Scientist: The target is heat shock protein 15 from Pseudomonadota: MEKNDGVRLDRWLWSARFFKTRQNAADAVRSGRVLINEQRTKPAKTVRTGDKLQIRKAAFRYLIEVTVLTEKRVGPAIAASLYRESDESLQARRTLQEQMKAQRSSTRIQKGRPSKRDRRLIERLHGRGH

The starting nanobody, numbered sequentially like the target, is: EVQLVESGGGLVQAGGSLRLSCAASGSNIRINNMRWYRQAPGKQRELVASIWYDGGTNYVDSVKGRFTISRDNAENTLYLQMNSLKPEDTAVYYCWDLDVSAGLTDYWGQGTQVTVSS

In silico complex, binder last:
């Protein structure tokens, strides 16, 4: 159990269920898909409560503040309590989800070839994972 | 063992106010993230308001400006002040506590009924 020194960023991201494995979290950090306090960083960076993270996960962007530290991978309901997502981030994700749902329905009805735009939207759906 | 006991619900006319309380025992709420949820008949339980470890708060859009979440650390009690109540606020309201000191276990209260008549 981490006491009051913080938790590794890759471990915390895994614990909070942003990534399925710790290795996936580390890869995301190294590739710049995770920023801490608006800066690129390394997987071993110590995270503390109050740190702000920008996490790119497929088509979605999460702007969050760390509120609880843990090294345990918790269930989905508790995971959402480990951080505070900004209203801007929530609204942007909801809007994108609704656009993807509407686009999927429109694409399903049309019998022609999907447009380049529809294809890119479908590809973004690939990365919304759990 | 953590127990959460809600009170303060009742029947009120639209436009009225109620203050819900959630008395906690066995958990020091000062350092926890806490929430109010509600569940209307035939609907899923939904988040209403959150209060974070640092005292910051968040609300769903439908209650912003009308509801205020707060806590009194000395009394170990969470509150929800509900003003300008509407019939659509009718629901069972639940207190939720994430106890960080006991291995990140969440706890629910029994719920308190709020009924807003038109």
């Amino acid at each position: 159990m981490e006491k009051n020194d913080g938790v590794r960023l890759d471990r915390w991201l895994w614990s909070a269920r942003f990534f399925k494995t710790r290795q996936n979290a580390a890869d995301a950090v190294r590739s710049g898909r995770v920023l801490i306090n608006e800066q690129r960083t390394k997987p071993a960076k110590t995270v503390r409560t109050g740190d702000k993270l920008q996490i790119r996960k497929a088509a979605f962007r999460y702007l969050i503040e760390v509120t609880v530290l843990t090294e345990k991978r918790v269930g989905p309901a508790i995971a959402a309590s480990l951080y505070r997502e900004s209203d801007e981030s929530l609204q942007a994700r909801r809007t994108l989800q609704e656009q993807m749902k509407a686009q999927r329905s429109s694409t399903r009805i049309q019998k022609g070839r999907p447009s380049k735009r529809d294809r890119r939207l479908i590809e973004r759906l690939h990365g919304r994972g759990h | 063992e953590v127990q959460l006991v809600e009170s303060g619900g009742g029947l009120v006319q639209a436009g009225g106010s109620l203050r819900l309380s959630c008395a906690a025992s066995g958990s020091n709420i000062r350092i926890n993230n806490m929430r109010w949820y509600r569940q209307a008949p035939g609907k899923q339980r939904e988040l209403v308001a959150s209060i974070w470890y640092d005292g910051g708060t968040n609300y769903v859009d439908s209650v912003k400006g009308r509801f205020t979440i707060s806590r009194d650390n000395a009394e170990n009690t969470l509150y929800l002040q509900m003003n300008s109540l509407k019939p659509e606020d009718t629901a069972v309201y639940y207190c939720w506590d994430l106890d960080v000191s006991a291995g990140l276990t969440d706890y629910w209260g029994q719920g308190t009924q709020v009924t807003v008549s038109s």

Colleague: All structures and outcomes here are computed, with effects judged by comparing predicted interfaces rather than by measurement.

Scientist: What does p.Gly56Trp + p.Val100Ile + p.Asp106Leu do to the nanobody?

Colleague: This mutant is predicted to bind better and becomes the reference. In CDR2, Trp56 lies against target Arg84, which glycine only grazed. In CDR3, Ile100 keeps the contact with target Val68, and Leu106 replaces a charge beside target Ile78 with a hydrophobic partner. Binder Leu98 trades target Ile78 for Ser81. Any of the changes could be responsible.

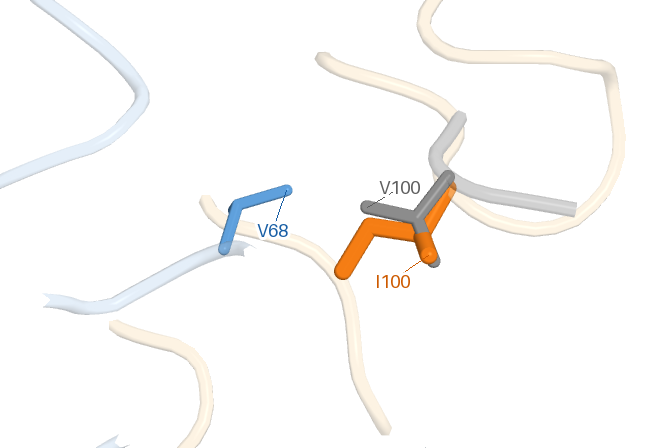
Binder p.Val100Ile beside target Val68, with the old side chain gray, the new one orange and the target blue. Throughout, dashed lines are the polar contacts of just the one model drawn; the description keeps to bonds found in a majority of the models.

Scientist: And p.Ile31Tyr + p.Asn33Tyr + p.Ile100Val?

Colleague: Predicted binding is greatly reduced, with no reliable placement on the target. In CDR1, Ile31 had no stable contact, but Asn33 hydrogen-bonded to target Thr67 and the Ser81 backbone. Tyrosine may be too bulky there. Valine at 100 already reached target Val68 in the starting design, making it a less likely cause.

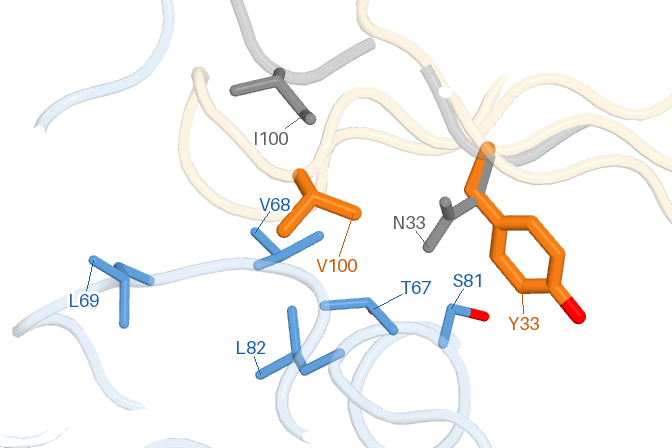
Binder p.Asn33Tyr + p.Ile100Val, overlaid on the reference pose near target Thr67, Val68 and Ser81.

Scientist: What about p.Asn33Gln + p.Arg35Asp + p.Tyr53Arg?

Colleague: It is predicted to bind far more weakly, and its position is uncertain. Glutamine lengthens the bonding side chain at 33, while the charge reversal at 35 affects a residue only brushing target Ala80 and Ser81. Arginine removes the CDR2 tyrosine that rested on target Thr49 and Thr67 and hydrogen-bonded to Glu65.

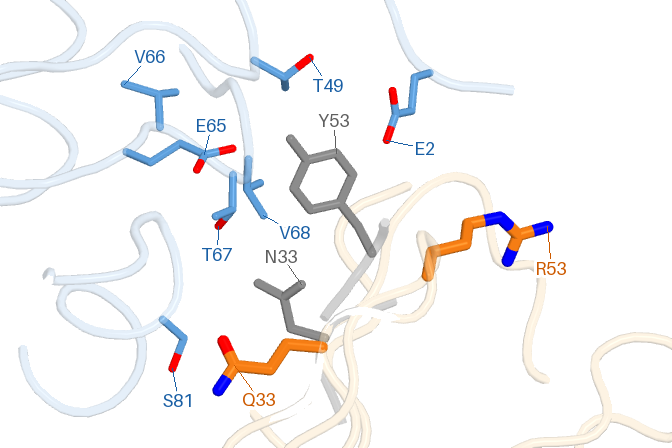
Binder p.Tyr53Arg + p.Asn33Gln, overlaid on the reference pose near target Thr49, Glu65 and Thr67.

Scientist: How does p.Trp96His + p.Leu98Ala fare?

Colleague: Predicted binding is much worse, without a dependable pose. Both original CDR3 residues sat against Ser81 in a target helix, and the smaller replacements probably cover it poorly.

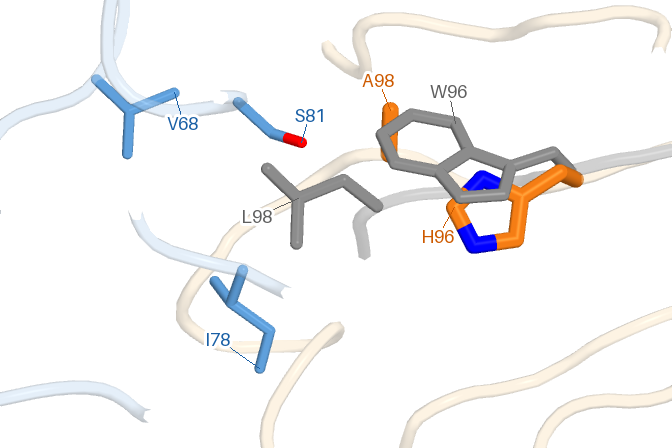
Binder p.Leu98Ala + p.Trp96His, overlaid on the reference pose near target Ile78 and Ser81.

Scientist: What follows from p.Tyr53Leu + p.Ile100Thr?

Colleague: The mutant is predicted to bind worse, and its placement is unclear. Leucine lacks the ring that met the target's threonines and the hydroxyl available to Glu65. Threonine brings polarity to the hydrophobic contact with target Val68. Either could hurt.

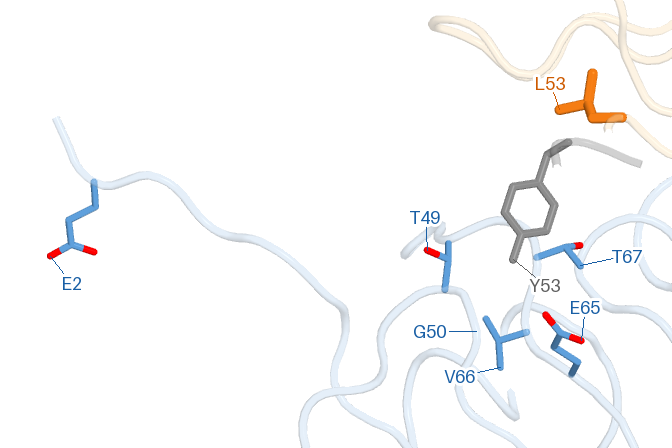
Binder p.Tyr53Leu near target Thr49, Glu65 and Thr67.

Scientist: And p.Trp52Leu + p.Tyr53Asn?

Colleague: Predicted binding drops sharply, leaving no trustworthy pose. Binder Trp52 lay across target Thr67, Tyr83 and Arg84. Removing both neighboring aromatics plausibly takes away a broad contact surface.

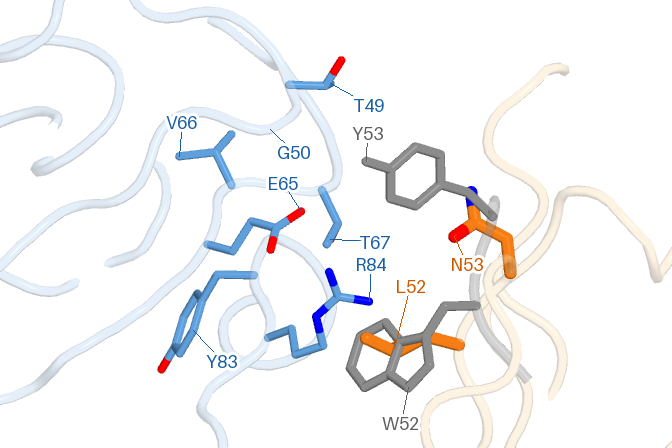
Binder p.Tyr53Asn + p.Trp52Leu near target Thr49, Thr67, Tyr83 and Arg84.

Scientist: What happens with p.Trp52Ser + p.Asp54Lys?

Colleague: It is predicted to bind far worse, with no settled orientation. Serine offers little of tryptophan's surface. Binder Asp54 sat near the similarly charged target Glu65 but formed a salt bridge with Arg84, so lysine may just exchange one repulsion for another while losing that bridge.

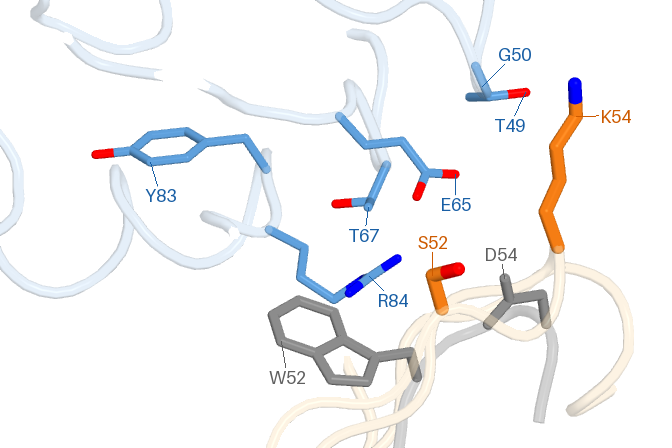
Binder p.Trp52Ser + p.Asp54Lys near target Glu65, Thr67 and Arg84.

Scientist: How about p.Trp52Tyr + p.Ala102Gly?

Colleague: Predicted binding is improved, making this the reference. Tyr52 retains target Thr67 and Arg84 but gives up Tyr83, so a smaller ring seems sufficient. Binder Tyr53 loses its bond to target Glu65, and CDR3 position 102 makes no steady contact before or after. The contacts don't explain the gain.

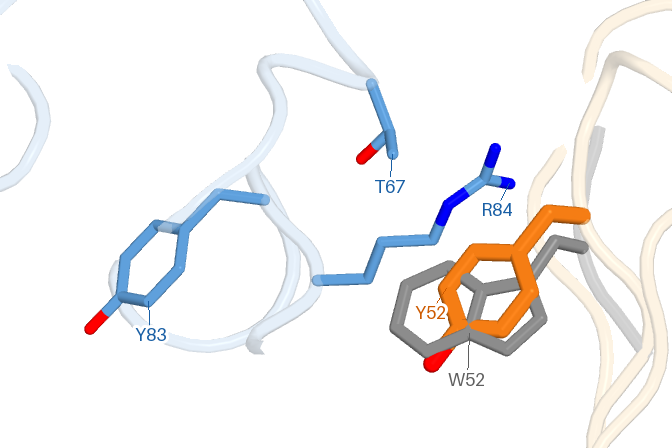
Binder p.Trp52Tyr near target Thr67, Tyr83 and Arg84.

Scientist: What does p.Asn33Asp + p.Leu98Ile do?

Colleague: Predicted binding is much weaker, and the pose is unresolved. Aspartate keeps asparagine's size but adds charge and cannot donate hydrogen bonds, which may matter at target Thr67 and Ser81. Isoleucine branches closer to the backbone than leucine and might fit Ser81 differently.

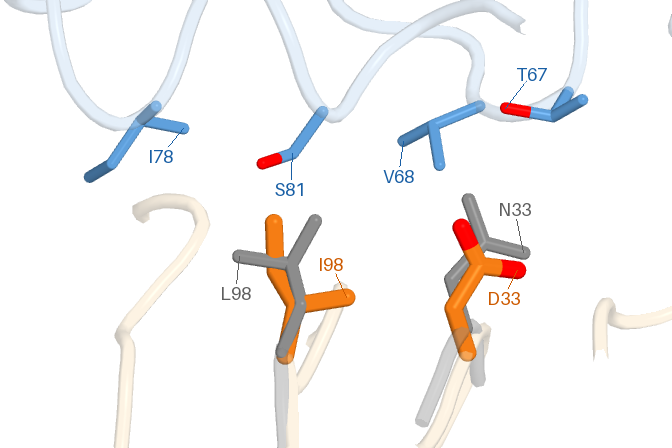
Binder p.Asn33Asp + p.Leu98Ile, overlaid on the reference pose near target Thr67 and Ser81.

Scientist: And p.Ile31Thr + p.Tyr53Gln?

Colleague: This one is predicted to bind more weakly. Tyr53 rested on target Thr49 and Thr67 and bonded to the Gly50 backbone, whereas Gln53 bonds to the Thr67 backbone. The nanobody shifts, its Asn33 losing the bond to Thr67 and its Leu98 reaching target Ile78. Position 31 still has no lasting contact, so the missing ring is the likelier cause.

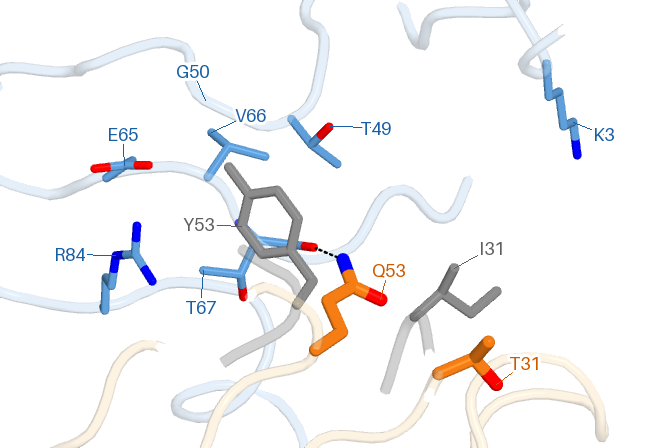
Binder p.Tyr53Gln + p.Ile31Thr near target Thr49, Gly50 and Thr67.

Scientist: What about p.Tyr53His + p.Leu104Ser?

Colleague: Predicted binding falls steeply, with no convincing placement. Histidine is aromatic but may not span tyrosine's reach to target Thr49, Gly50 and Thr67. In CDR3, serine removes the hydrophobic bulk that met target Thr70 and Leu82.

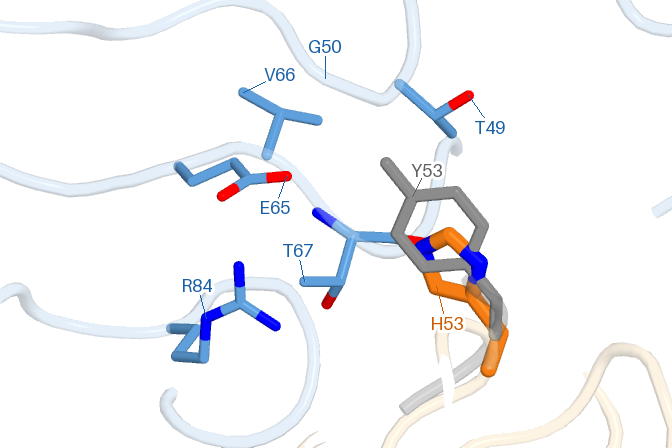
Binder p.Tyr53His near target Thr49, Gly50 and Thr67.

Scientist: How does p.Tyr52Asp + p.Leu98Met compare?

Colleague: It is predicted to bind much worse, and its orientation is doubtful. Aspartate could complement target Arg84 in charge, but removes the ring that lay against it and Thr67. Methionine puts a more flexible chain at target Ser81. Their effects can't be separated.

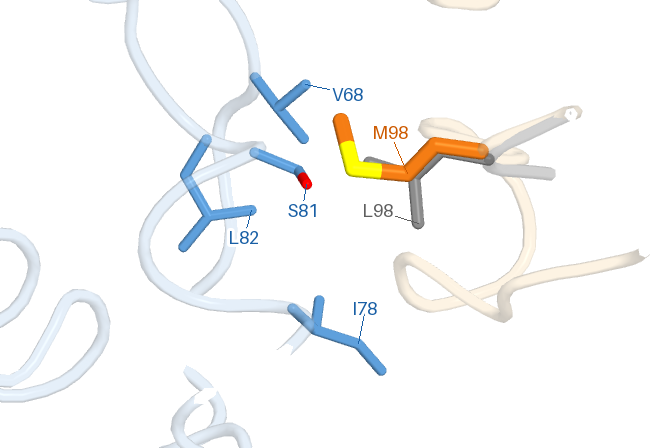
Binder p.Leu98Met, overlaid on the reference pose near target Ile78 and Ser81.

Scientist: And p.Asn58Gln + p.Tyr59Asn?

Colleague: The mutant is predicted to bind more tightly and takes over as the reference. Neither CDR2 residue had a stable contact. Asn59 still has none, but Gln58 hydrogen-bonds to target Asp87 and the Glu85 backbone. Glutamine's extra length plausibly helps, though it isn't tested alone.

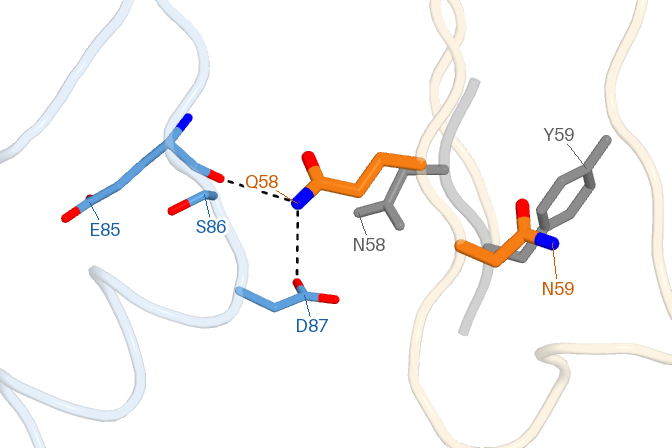
Binder p.Asn58Gln + p.Tyr59Asn near target Glu85 and Asp87.

Scientist: What comes of p.Tyr52Arg + p.Tyr53Lys + p.Asn59Phe?

Colleague: Predicted binding is greatly reduced, with no credible pose. Flexible, positive chains replace the rings that met target Thr49, Thr67 and Arg84, and that arginine may repel them. Binder position 59 had no steady contact to lose.

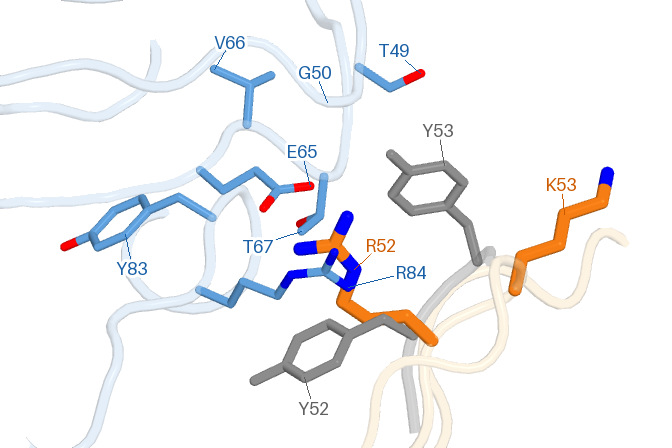
Binder p.Tyr52Arg + p.Tyr53Lys, overlaid on the reference pose near target Thr49, Thr67 and Arg84.

Scientist: And p.Trp56Val + p.Leu104Ile?

Colleague: It is predicted to bind better, so it becomes the reference. Val56 still touches target Arg84, suggesting a large ring is unnecessary. Leu104 was by now contacting just target Thr70, while Ile104 also reaches Val68, perhaps improving the hydrophobic fit. Binder Gln58 loses its bond to target Asp87.

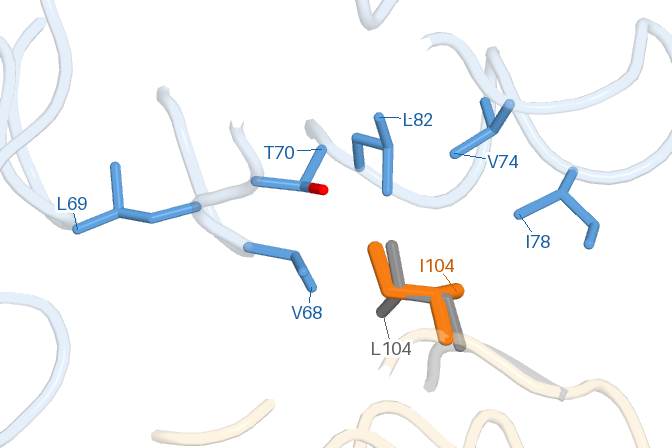
Binder p.Leu104Ile near target Val68 and Thr70.

Scientist: Which design is best overall?

Colleague: That last mutant, predicted to bind far better than the start, although its modelled interface is only moderately certain: EVQLVESGGGLVQAGGSLRLSCAASGSNIRINNMRWYRQAPGKQRELVASIYYDGVTQNVDSVKGRFTISRDNAENTLYLQMNSLKPEDTAVYYCWDLDISGGITLYWGQGTQVTVSS

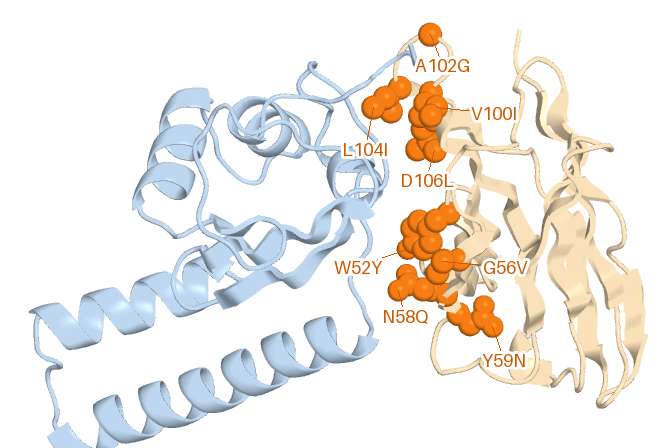
The final complex, with the target pale blue, the binder pale orange and changed side chains as orange spheres.

Scientist: So what does this target want from a binder?

Colleague: The predictions favor tyrosines at binder positions 52 and 53, covering target Thr49, Thr67 and Arg84, with Asn33 bonding to Thr67 and the Ser81 backbone. They also favor hydrophobic CDR3 side chains: Trp96 and Leu98 at target Ser81, Ile100 and Ile104 at Val68, and Leu106 at Ile78. Around target Arg84, binder Asp54 supplies a salt bridge and Val56 a nonpolar contact. Binder Gln58 bonds to the target's Glu85 backbone, and framework Lys64 pairs with target Asp87.

They disfavor mutants that lose the ring at binder position 52, replace Asn33, Tyr53 or Leu98, reverse the charge at 54, or put small polar residues at 100 or 104. Since changes always come in combination, these individual preferences remain inferences.